# Substitutions in a minibinder against a helical site on glutamyl-tRNA amidotransferase

This site asks a binder to cover scattered nonpolar side chains while accommodating the charges of both signs that lie among them. The target is glutamyl-tRNA amidotransferase from the Parcubacteria group, possibly a single domain of it. All structures and effects described here are model predictions, untested by experiment.

Target sequence: MTLYQQIEADRMIAMKASDELRLSTLRMISTVMKNAMIAKKGELTDEEVQKILRTEVKKRKEAHEAFLKADYQDKAAQEKTEMAMIEAYLPAQMSDQDLEQLVSKTLQAANMSEPSQFGQAMGVVMKELAGQADGAKVQSLIKKILNT

Starting binder sequence: DDDDDDDEYARQMEPAVRREYRRIKRENRGASPEDLAAAFRSAARKAKDPRERALIYEAGRYAEAFELERELERRQ

A model of the two together, with the target as the first chain:
């Protein structure tokens, strides 16, 4: 099941359960995704959906901070709740320590120790992480492990 | 020439927010939903009153959602 399909199924569940805030949130996400599909003239990959979700999280984070500063507690709480609903579809981010250990173990298991293997190493590590870490952080760690 | 539903939403706003909402909509007539949303975020960042800033952010999300739904309906 693709990420798009998961979100659409959850939107339908929210509608049948009369979960108003979840339905409102997922309906907006669905509308953004459908417009993106039309503009692309094709289906969205999971990576493309994740990018949409990250943008929508950023918008709500900005709104949350603005409402909090203005002492609009109820509106701030709503933005935080919406943000959490969207973030549930994104991979959890790994701590820097856990990331370094995973990258090191993954490269060791794949017998990758030479700088010439950087491209291979990026591919294997990014597949293993499934989006749980920032690509730039991963790149820096691999360069460190492979000695530049 | 704004839609009646959109004008009804604007009537519920505080006067300063409503003036900004209508100004931004007027100045960005025909813009994509994304460009309209960016204009609202830019205006919100310029607002000196934190309450006004927060409400302009909220209005921008409404305006974006409204225009996205209109575009999707037109493309059906």
């Amino acid at each position: 099941m693709t990420l798009y399909q998961q979100i659409e199924a959850d939107r339908m569940i929210a509608m049948k359960a009369s979960d108003e805030l979840r339905l409102s949130t997922l309906r907006m996400i669905s509308t953004v995704m459908k417009n993106a599909m039309i503009a692309k003239k094709g289906e969205l990959t999971d990576e493309e959906v994740q990018k949409i979700l990250r943008t929508e999280v950023k918008k709500r984070k900005e709104a949350h901070e603005a409402f909090l500063k203005a002492d609009y507690q109820d509106k701030a709480a709503q933005e935080k709740t919406e943000m959490a609903m969207i973030e549930a579809y994104l991979p959890a981010q790994m701590s820097d320590q856990d990331l370094e250990q995973l990258v090191s173990k993954t490269l060791q298991a794949a017998n990758m120790s030479e700088p010439s293997q950087f491209g291979q190493a990026m591919g294997v590590v990014m597949k293993e992480l499934a989006g749980q870490a920032d690509g730039a952080k991963v790149q820096s760690l691999i360069k460190k492990i492979l000695n530049t | 020439d704004d839609d009646d539903d959109d004008d009804e939403y604007a009537r519920q706003m505080e006067p300063a927010v409503r003036r900004e909402y209508r100004r931004i909509k007027r100045e960005n007539r025909g813009a994509s939903p994304e460009d309209l949303a960016a204009a609202f975020r830019s205006a919100a960042r310029k607002a000196k009153d934190p309450r006004e800033r927060a409400l302009i952010y909220e209005a921008g999300r409404y305006a974006e959602a409204f225009e996205l739904e209109r575009e999707l309906e037109r493309r059906q």

The 76-residue binder meets the target through its fourth helix. Binder P50, R51, A54, L55 and Y57 cover a patch formed by target A66, F67, A70 and Y72. In the middle, binder E58, R61 and E64 form salt bridges. Farther along, binder residues 65 to 75 lie against the target helix bearing M28, T31, K34, N35 and I38.

Each design adds substitutions to the running best, initially the starting binder, and is compared with it. Substitutions always refer to binder positions.

## Design 1

A54->R/L55->M/L68->I is predicted to be deleterious. The binder adopts a different pose. Position 54 leaves target A66, F67 and Y72 to hydrogen-bond with T31, close to the like charge of R27. Position 55 moves from target Y72 to M28 and T31, while position 68 travels the opposite way, to F67 and Y72. Arginine may be too large for the space alanine occupies, although no substitution is tested alone.

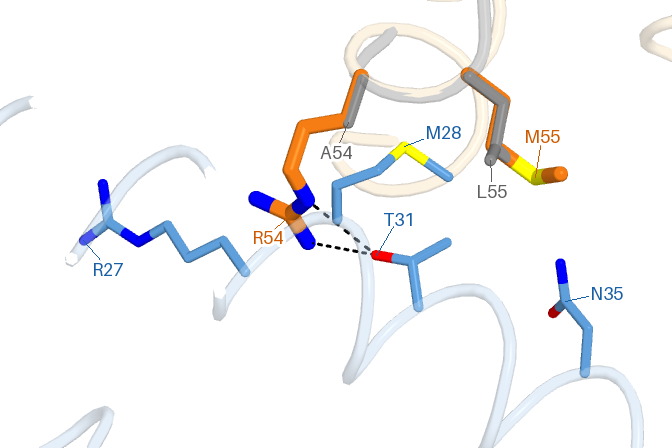
A54->R and L55->M near target R27, M28, T31 and N35, with the old binder laid onto the new pose (old side chains gray, new orange, target blue). Here and below, any dashes link polar atoms that lie close in one sampled model; the text goes by what most predictions agree on, which may be fewer bonds.

## Design 2

The predicted effect of E14->I/E58->F is deleterious. Loop position 14 loses only a glancing contact with target Y72. Phenylalanine at 58 still touches target F67 but cannot form glutamate's salt bridge with K75, a plausible source of the penalty.

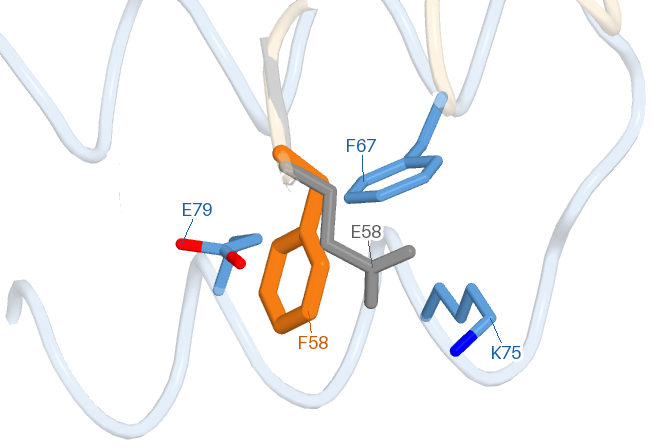
E58->F with target F67, K75 and E79.

## Design 3

A38->E/L55->M is predicted to be beneficial and becomes the running best. Position 38, in the third helix, has no lasting target contact in either form. Leucine at 55 touches only target Y72, whereas the longer, flexible methionine also reaches F67 and K75. Binder Y57 gains contact with target E62, and binder E64 with target M28. Broader packing may explain the gain, though methionine is not tested separately.

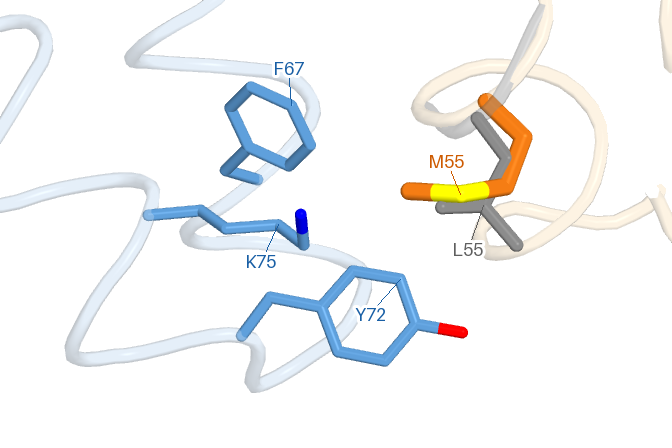
L55->M with target F67, Y72 and K75.

## Design 4

For P50->R/R51->V, the prediction is strongly deleterious. The binder can no longer be placed reliably, so its new contacts are unknown. In the running best, P50 rests on target A70 and R51 on target Y72. Losing a rigid proline or a long side chain against the tyrosine could unsettle this end of the helix.

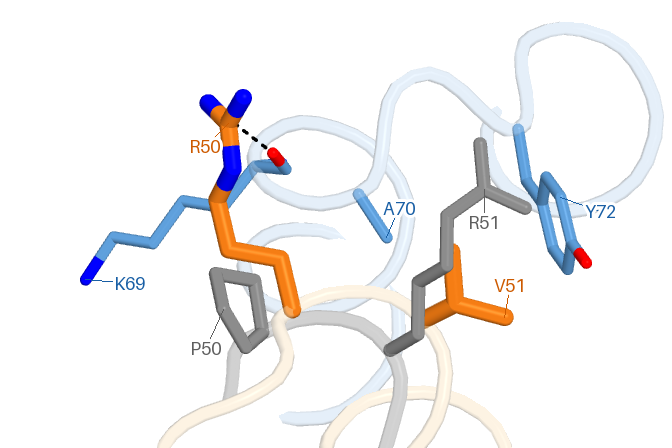
P50->R and R51->V with target K69, A70 and Y72.

## Design 5

R51->E/R75->E is predicted to be strongly deleterious, leaving the binding mode uncertain. The two arginines lie at opposite ends of the interface, against target Y72 and I38 respectively. Neither forms a salt bridge, so the shorter reach of glutamate may matter alongside the double charge reversal.

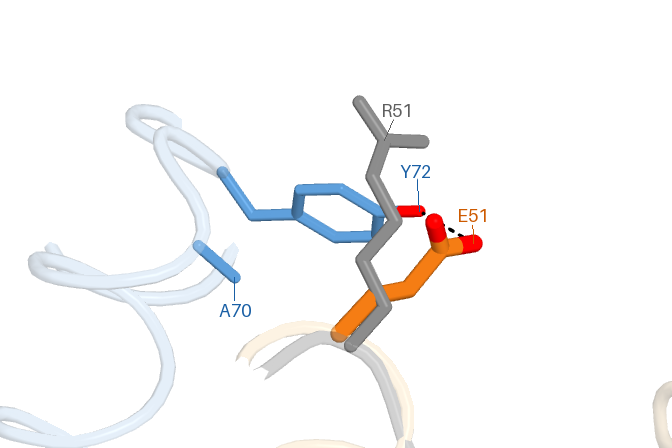
R51->E with target A70 and Y72.

## Design 6

Combining S32->G/E58->P/L72->R is predicted to be strongly deleterious. No dependable pose emerges. Loop residue S32 lies away from the target, but E58 pairs with target K75 and L72 lies against target K34. Proline removes that salt bridge and may distort the helix, while arginine could bring a positive charge beside the lysine.

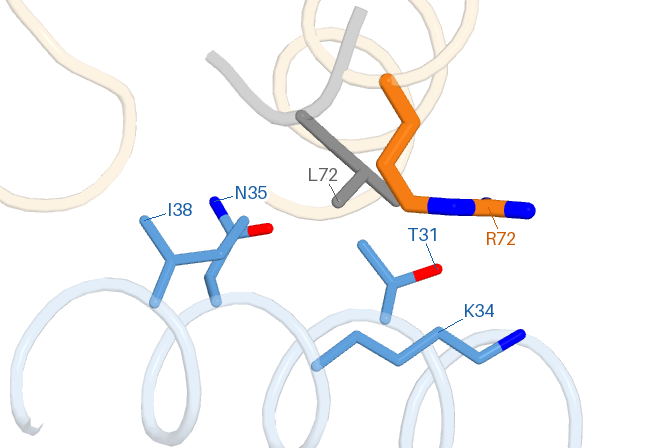
L72->R with target T31, K34, N35 and I38.

## Design 7

The pair E58->L/L68->Y is predicted to be strongly deleterious. Leucine at 58 retains contact with target F67 but forfeits the K75 salt bridge. Tyrosine at 68 keeps the backbone hydrogen bond to target N35 while exchanging contact with M28 for V32. Binder A54 also loses target Y72, and binder Y57 loses target E62. The missing charge and added bulk may both contribute.

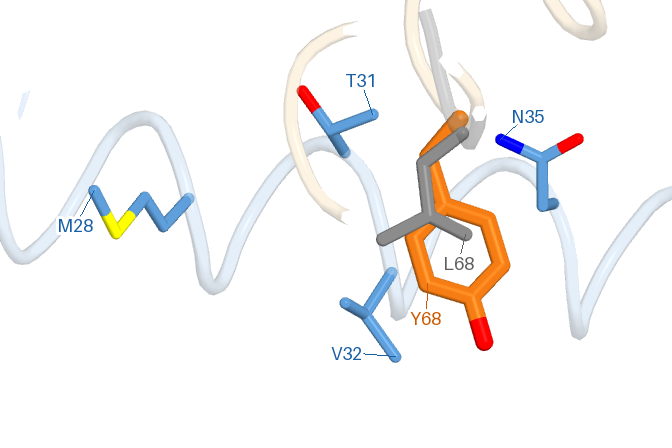
L68->Y with target M28, T31, V32 and N35.

## Design 8

With A65->E/L68->A, the predicted effect is beneficial, and both substitutions are carried forward. Position 65 stays against target M28. Alanine at 68 gives up leucine's packing on target M28, T31 and N35 but preserves the backbone hydrogen bond to N35. Binder E71 now touches target N35, and binder R75 hydrogen-bonds to that residue's backbone. Binder R41 gains a salt bridge with target E62. A smaller residue at 68 may let the helices settle together more closely.

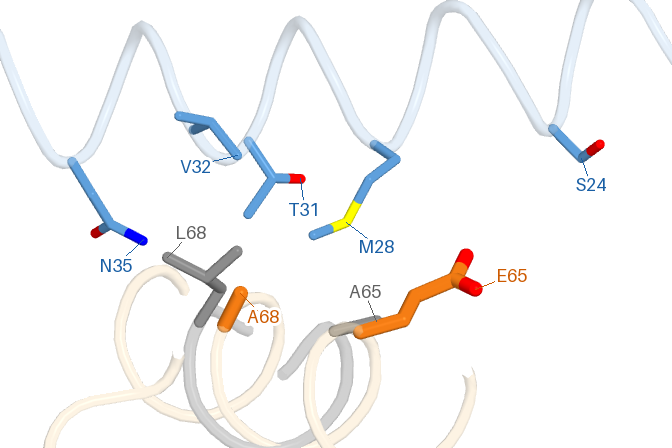
L68->A and A65->E with target S24, M28, T31, V32 and N35.

## Design 9

E14->P/A31->L is predicted to be deleterious. Both positions lie in loops and make no persistent target contact before or after, so the interface does not explain the result. An effect on the binder's own fold is possible.

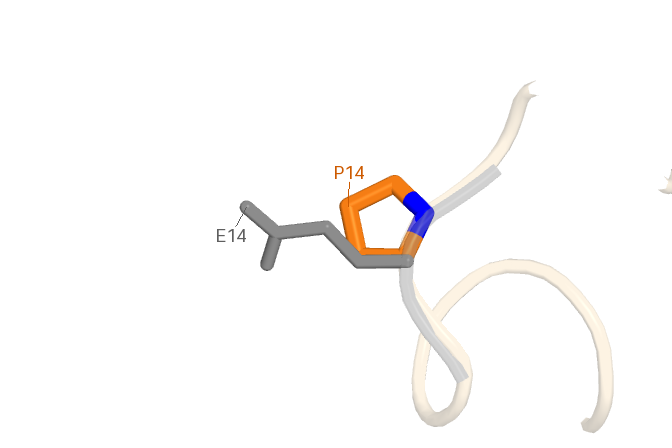
E14->P, with no target residue near enough to be drawn.

## Design 10

The prediction for P50->W/Q76->R is neutral, and the running best is retained. Tryptophan extends the contact at position 50 from target A70 to A66 and K69, while terminal position 76 stays clear of the target. Binder L72 loses contact with target N35. This edge evidently has room for a large ring, without a net gain in this pairing.

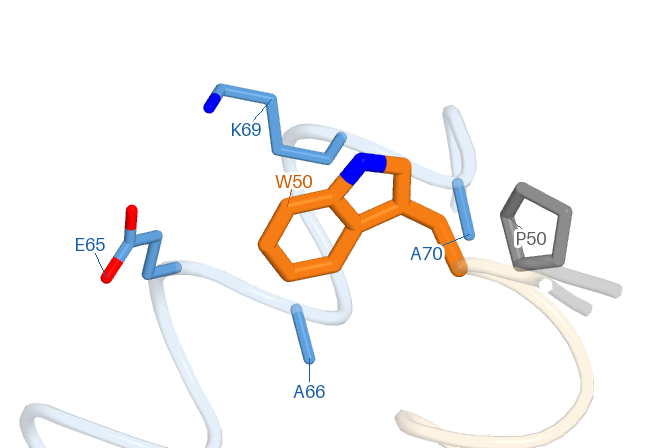
P50->W with target E65, A66, K69 and A70.

## Design 11

R41->T/E69->F/L72->M is predicted to be strongly deleterious. Its placement on the target is unresolved. Threonine cannot reproduce the salt bridge from binder R41 to target E62, and phenylalanine cannot make the hydrogen bond from binder E69 to target T31. Methionine replaces a leucine nestled against target T31, K34 and N35. Any of these changes could contribute.

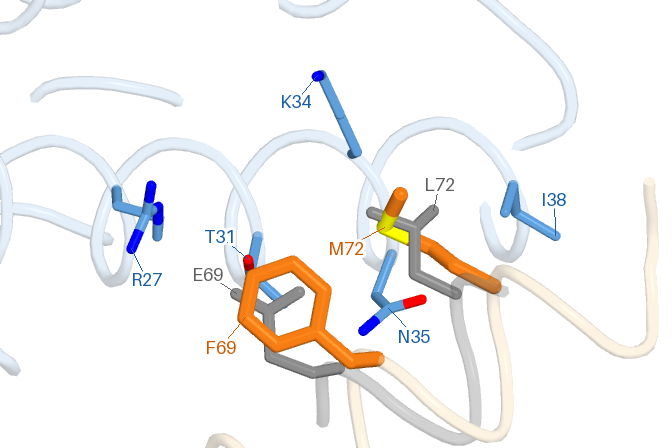
L72->M and E69->F with target R27, T31, K34, N35 and I38.

## Design 12

The predicted consequence of E14->D/E65->P is strongly deleterious, with no reliable docking. Position 14 is off the interface in the running best, whereas E65 lies against target M28. Proline lacks the amide hydrogen needed for helical hydrogen bonding and may strain this segment, although the loop substitution cannot be excluded.

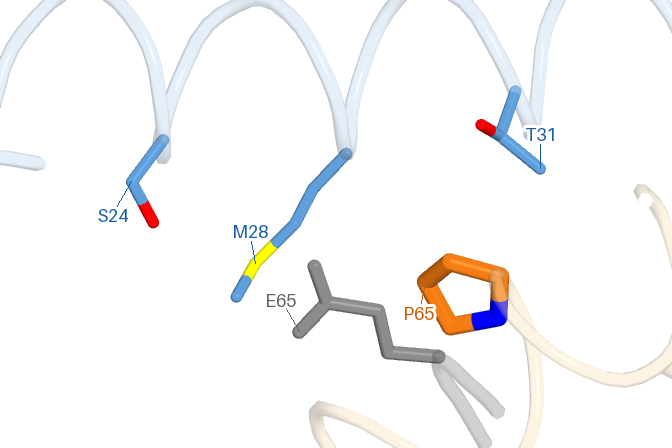
E65->P with target S24, M28 and T31.

## Design 13

Together, E64->I/E69->N are predicted to be strongly deleterious. Isoleucine keeps contact with target M28 and removes a like-charge approach to E56, but sacrifices the salt bridge with K59. The shorter asparagine loses the hydrogen bond to target T31 and only grazes R27. Binder A68 and E71 also disengage from target N35, and binder R41 from target E62. The two glutamates may help hold the helix in register.

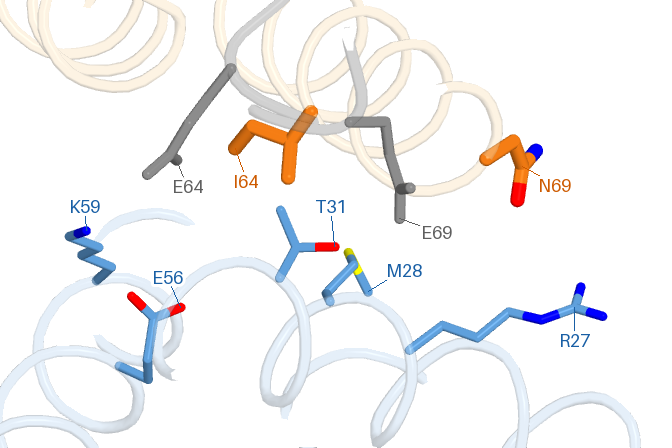
E64->I and E69->N with target R27, M28, T31, E56 and K59.

## Design 14

M55->L/E65->P/A68->L is predicted to be deleterious. Restoring leucine at 55 loses the contact with target Y72, while leucine at 68 regains target M28. Binder A54 and E71 lose target A66 and N35 respectively, and the salt bridge from binder R41 to target E62 disappears. Proline at 65 still touches target M28, so it does not invariably abolish the pose seen missing in design 12.

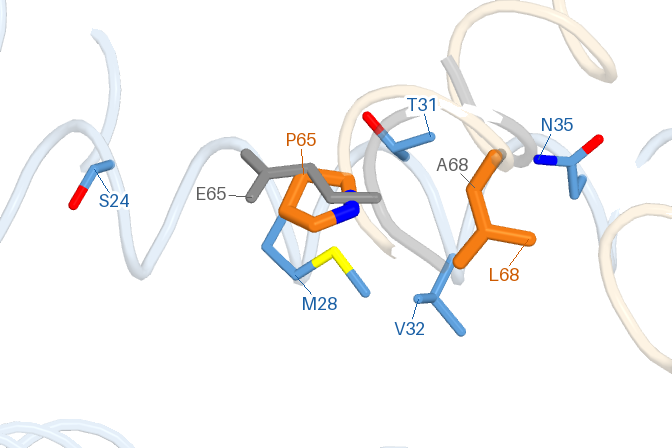
A68->L and E65->P with target S24, M28, T31, V32 and N35.

## Design 15

For E58->I/R61->T/E71->S, the predicted effect is strongly deleterious. No trustworthy complex results. The substitutions remove the charges that pair binder E58 with target K75 and binder R61 with target E79 and E82, and they shorten the side chain touching target N35. Losing these central salt bridges together is a likely cause.

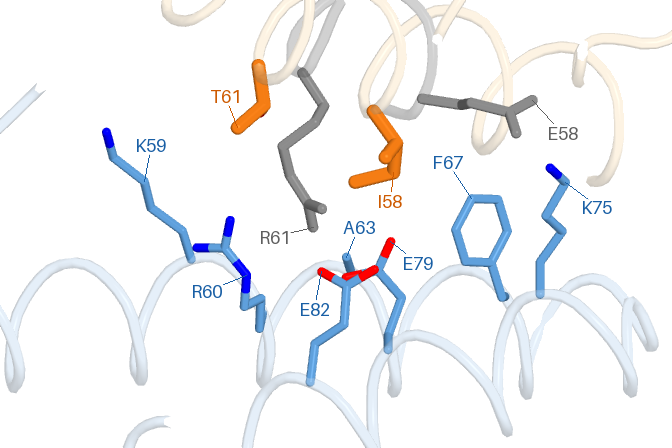
E58->I and R61->T with target K59, R60, A63, F67, K75, E79 and E82.

## Design 16

E8->A/R51->K/E73->R is predicted to be beneficial and becomes the running best. Lysine at 51 remains long and positive and lies against target Y72, as arginine did. Position 8, in the first helix, and position 73, in the fourth, have no stable target contact. The contacts do not account for the gain, though the binder's reduced negative charge might play a part.

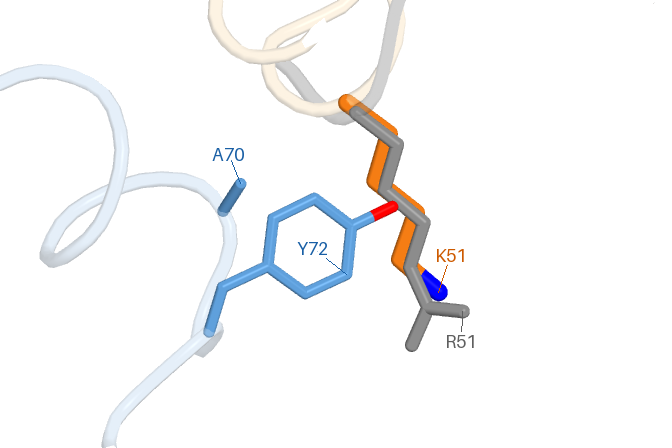
R51->K with target A70 and Y72.

## Overall best design and preferences of the site

Design 16 is the overall best, with a confidently modelled interface and a large predicted improvement over the start. It carries E8->A/A38->E/R51->K/L55->M/A65->E/L68->A/E73->R.

Final binder sequence: DDDDDDDAYARQMEPAVRREYRRIKRENRGASPEDLAEAFRSAARKAKDPKERAMIYEAGRYAEEFEAERELRRRQ

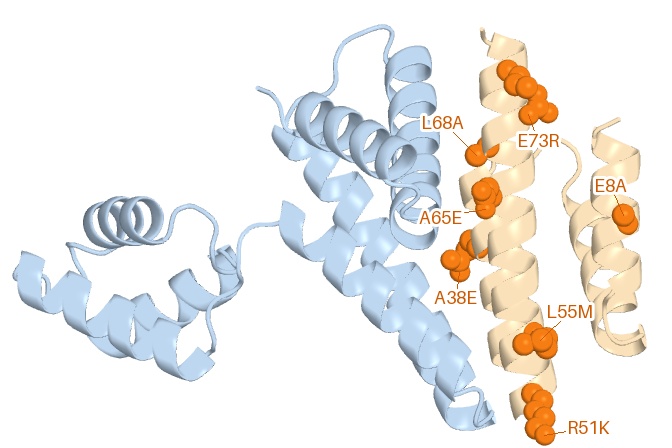
The whole final complex, with the target pale blue, the binder pale orange and side chains that differ from the start as orange spheres.

Because substitutions come in groups, individual preferences are inferred. At the patch around target F67 and Y72, the predictions favor a long, basic side chain at binder position 51, a small one at 54 and methionine at 55. Binder Y57 adds packing and a hydrogen bond to target E62.

In the center, they favor complementary charges: binder E58 for target K75, binder R61 for target E79 and E82, and binder E64 for target K59. Every design replacing one of these fares worse.

Along the target helix from M28 to I38, they favor a small residue at binder position 68, whose backbone bonds to target N35, with glutamates at 65, 69 and 71, leucine at 72 and arginine at 75. They disfavor bulk at 54 or 68, proline at 58 or 65, and trading salt bridges for nonpolar contact.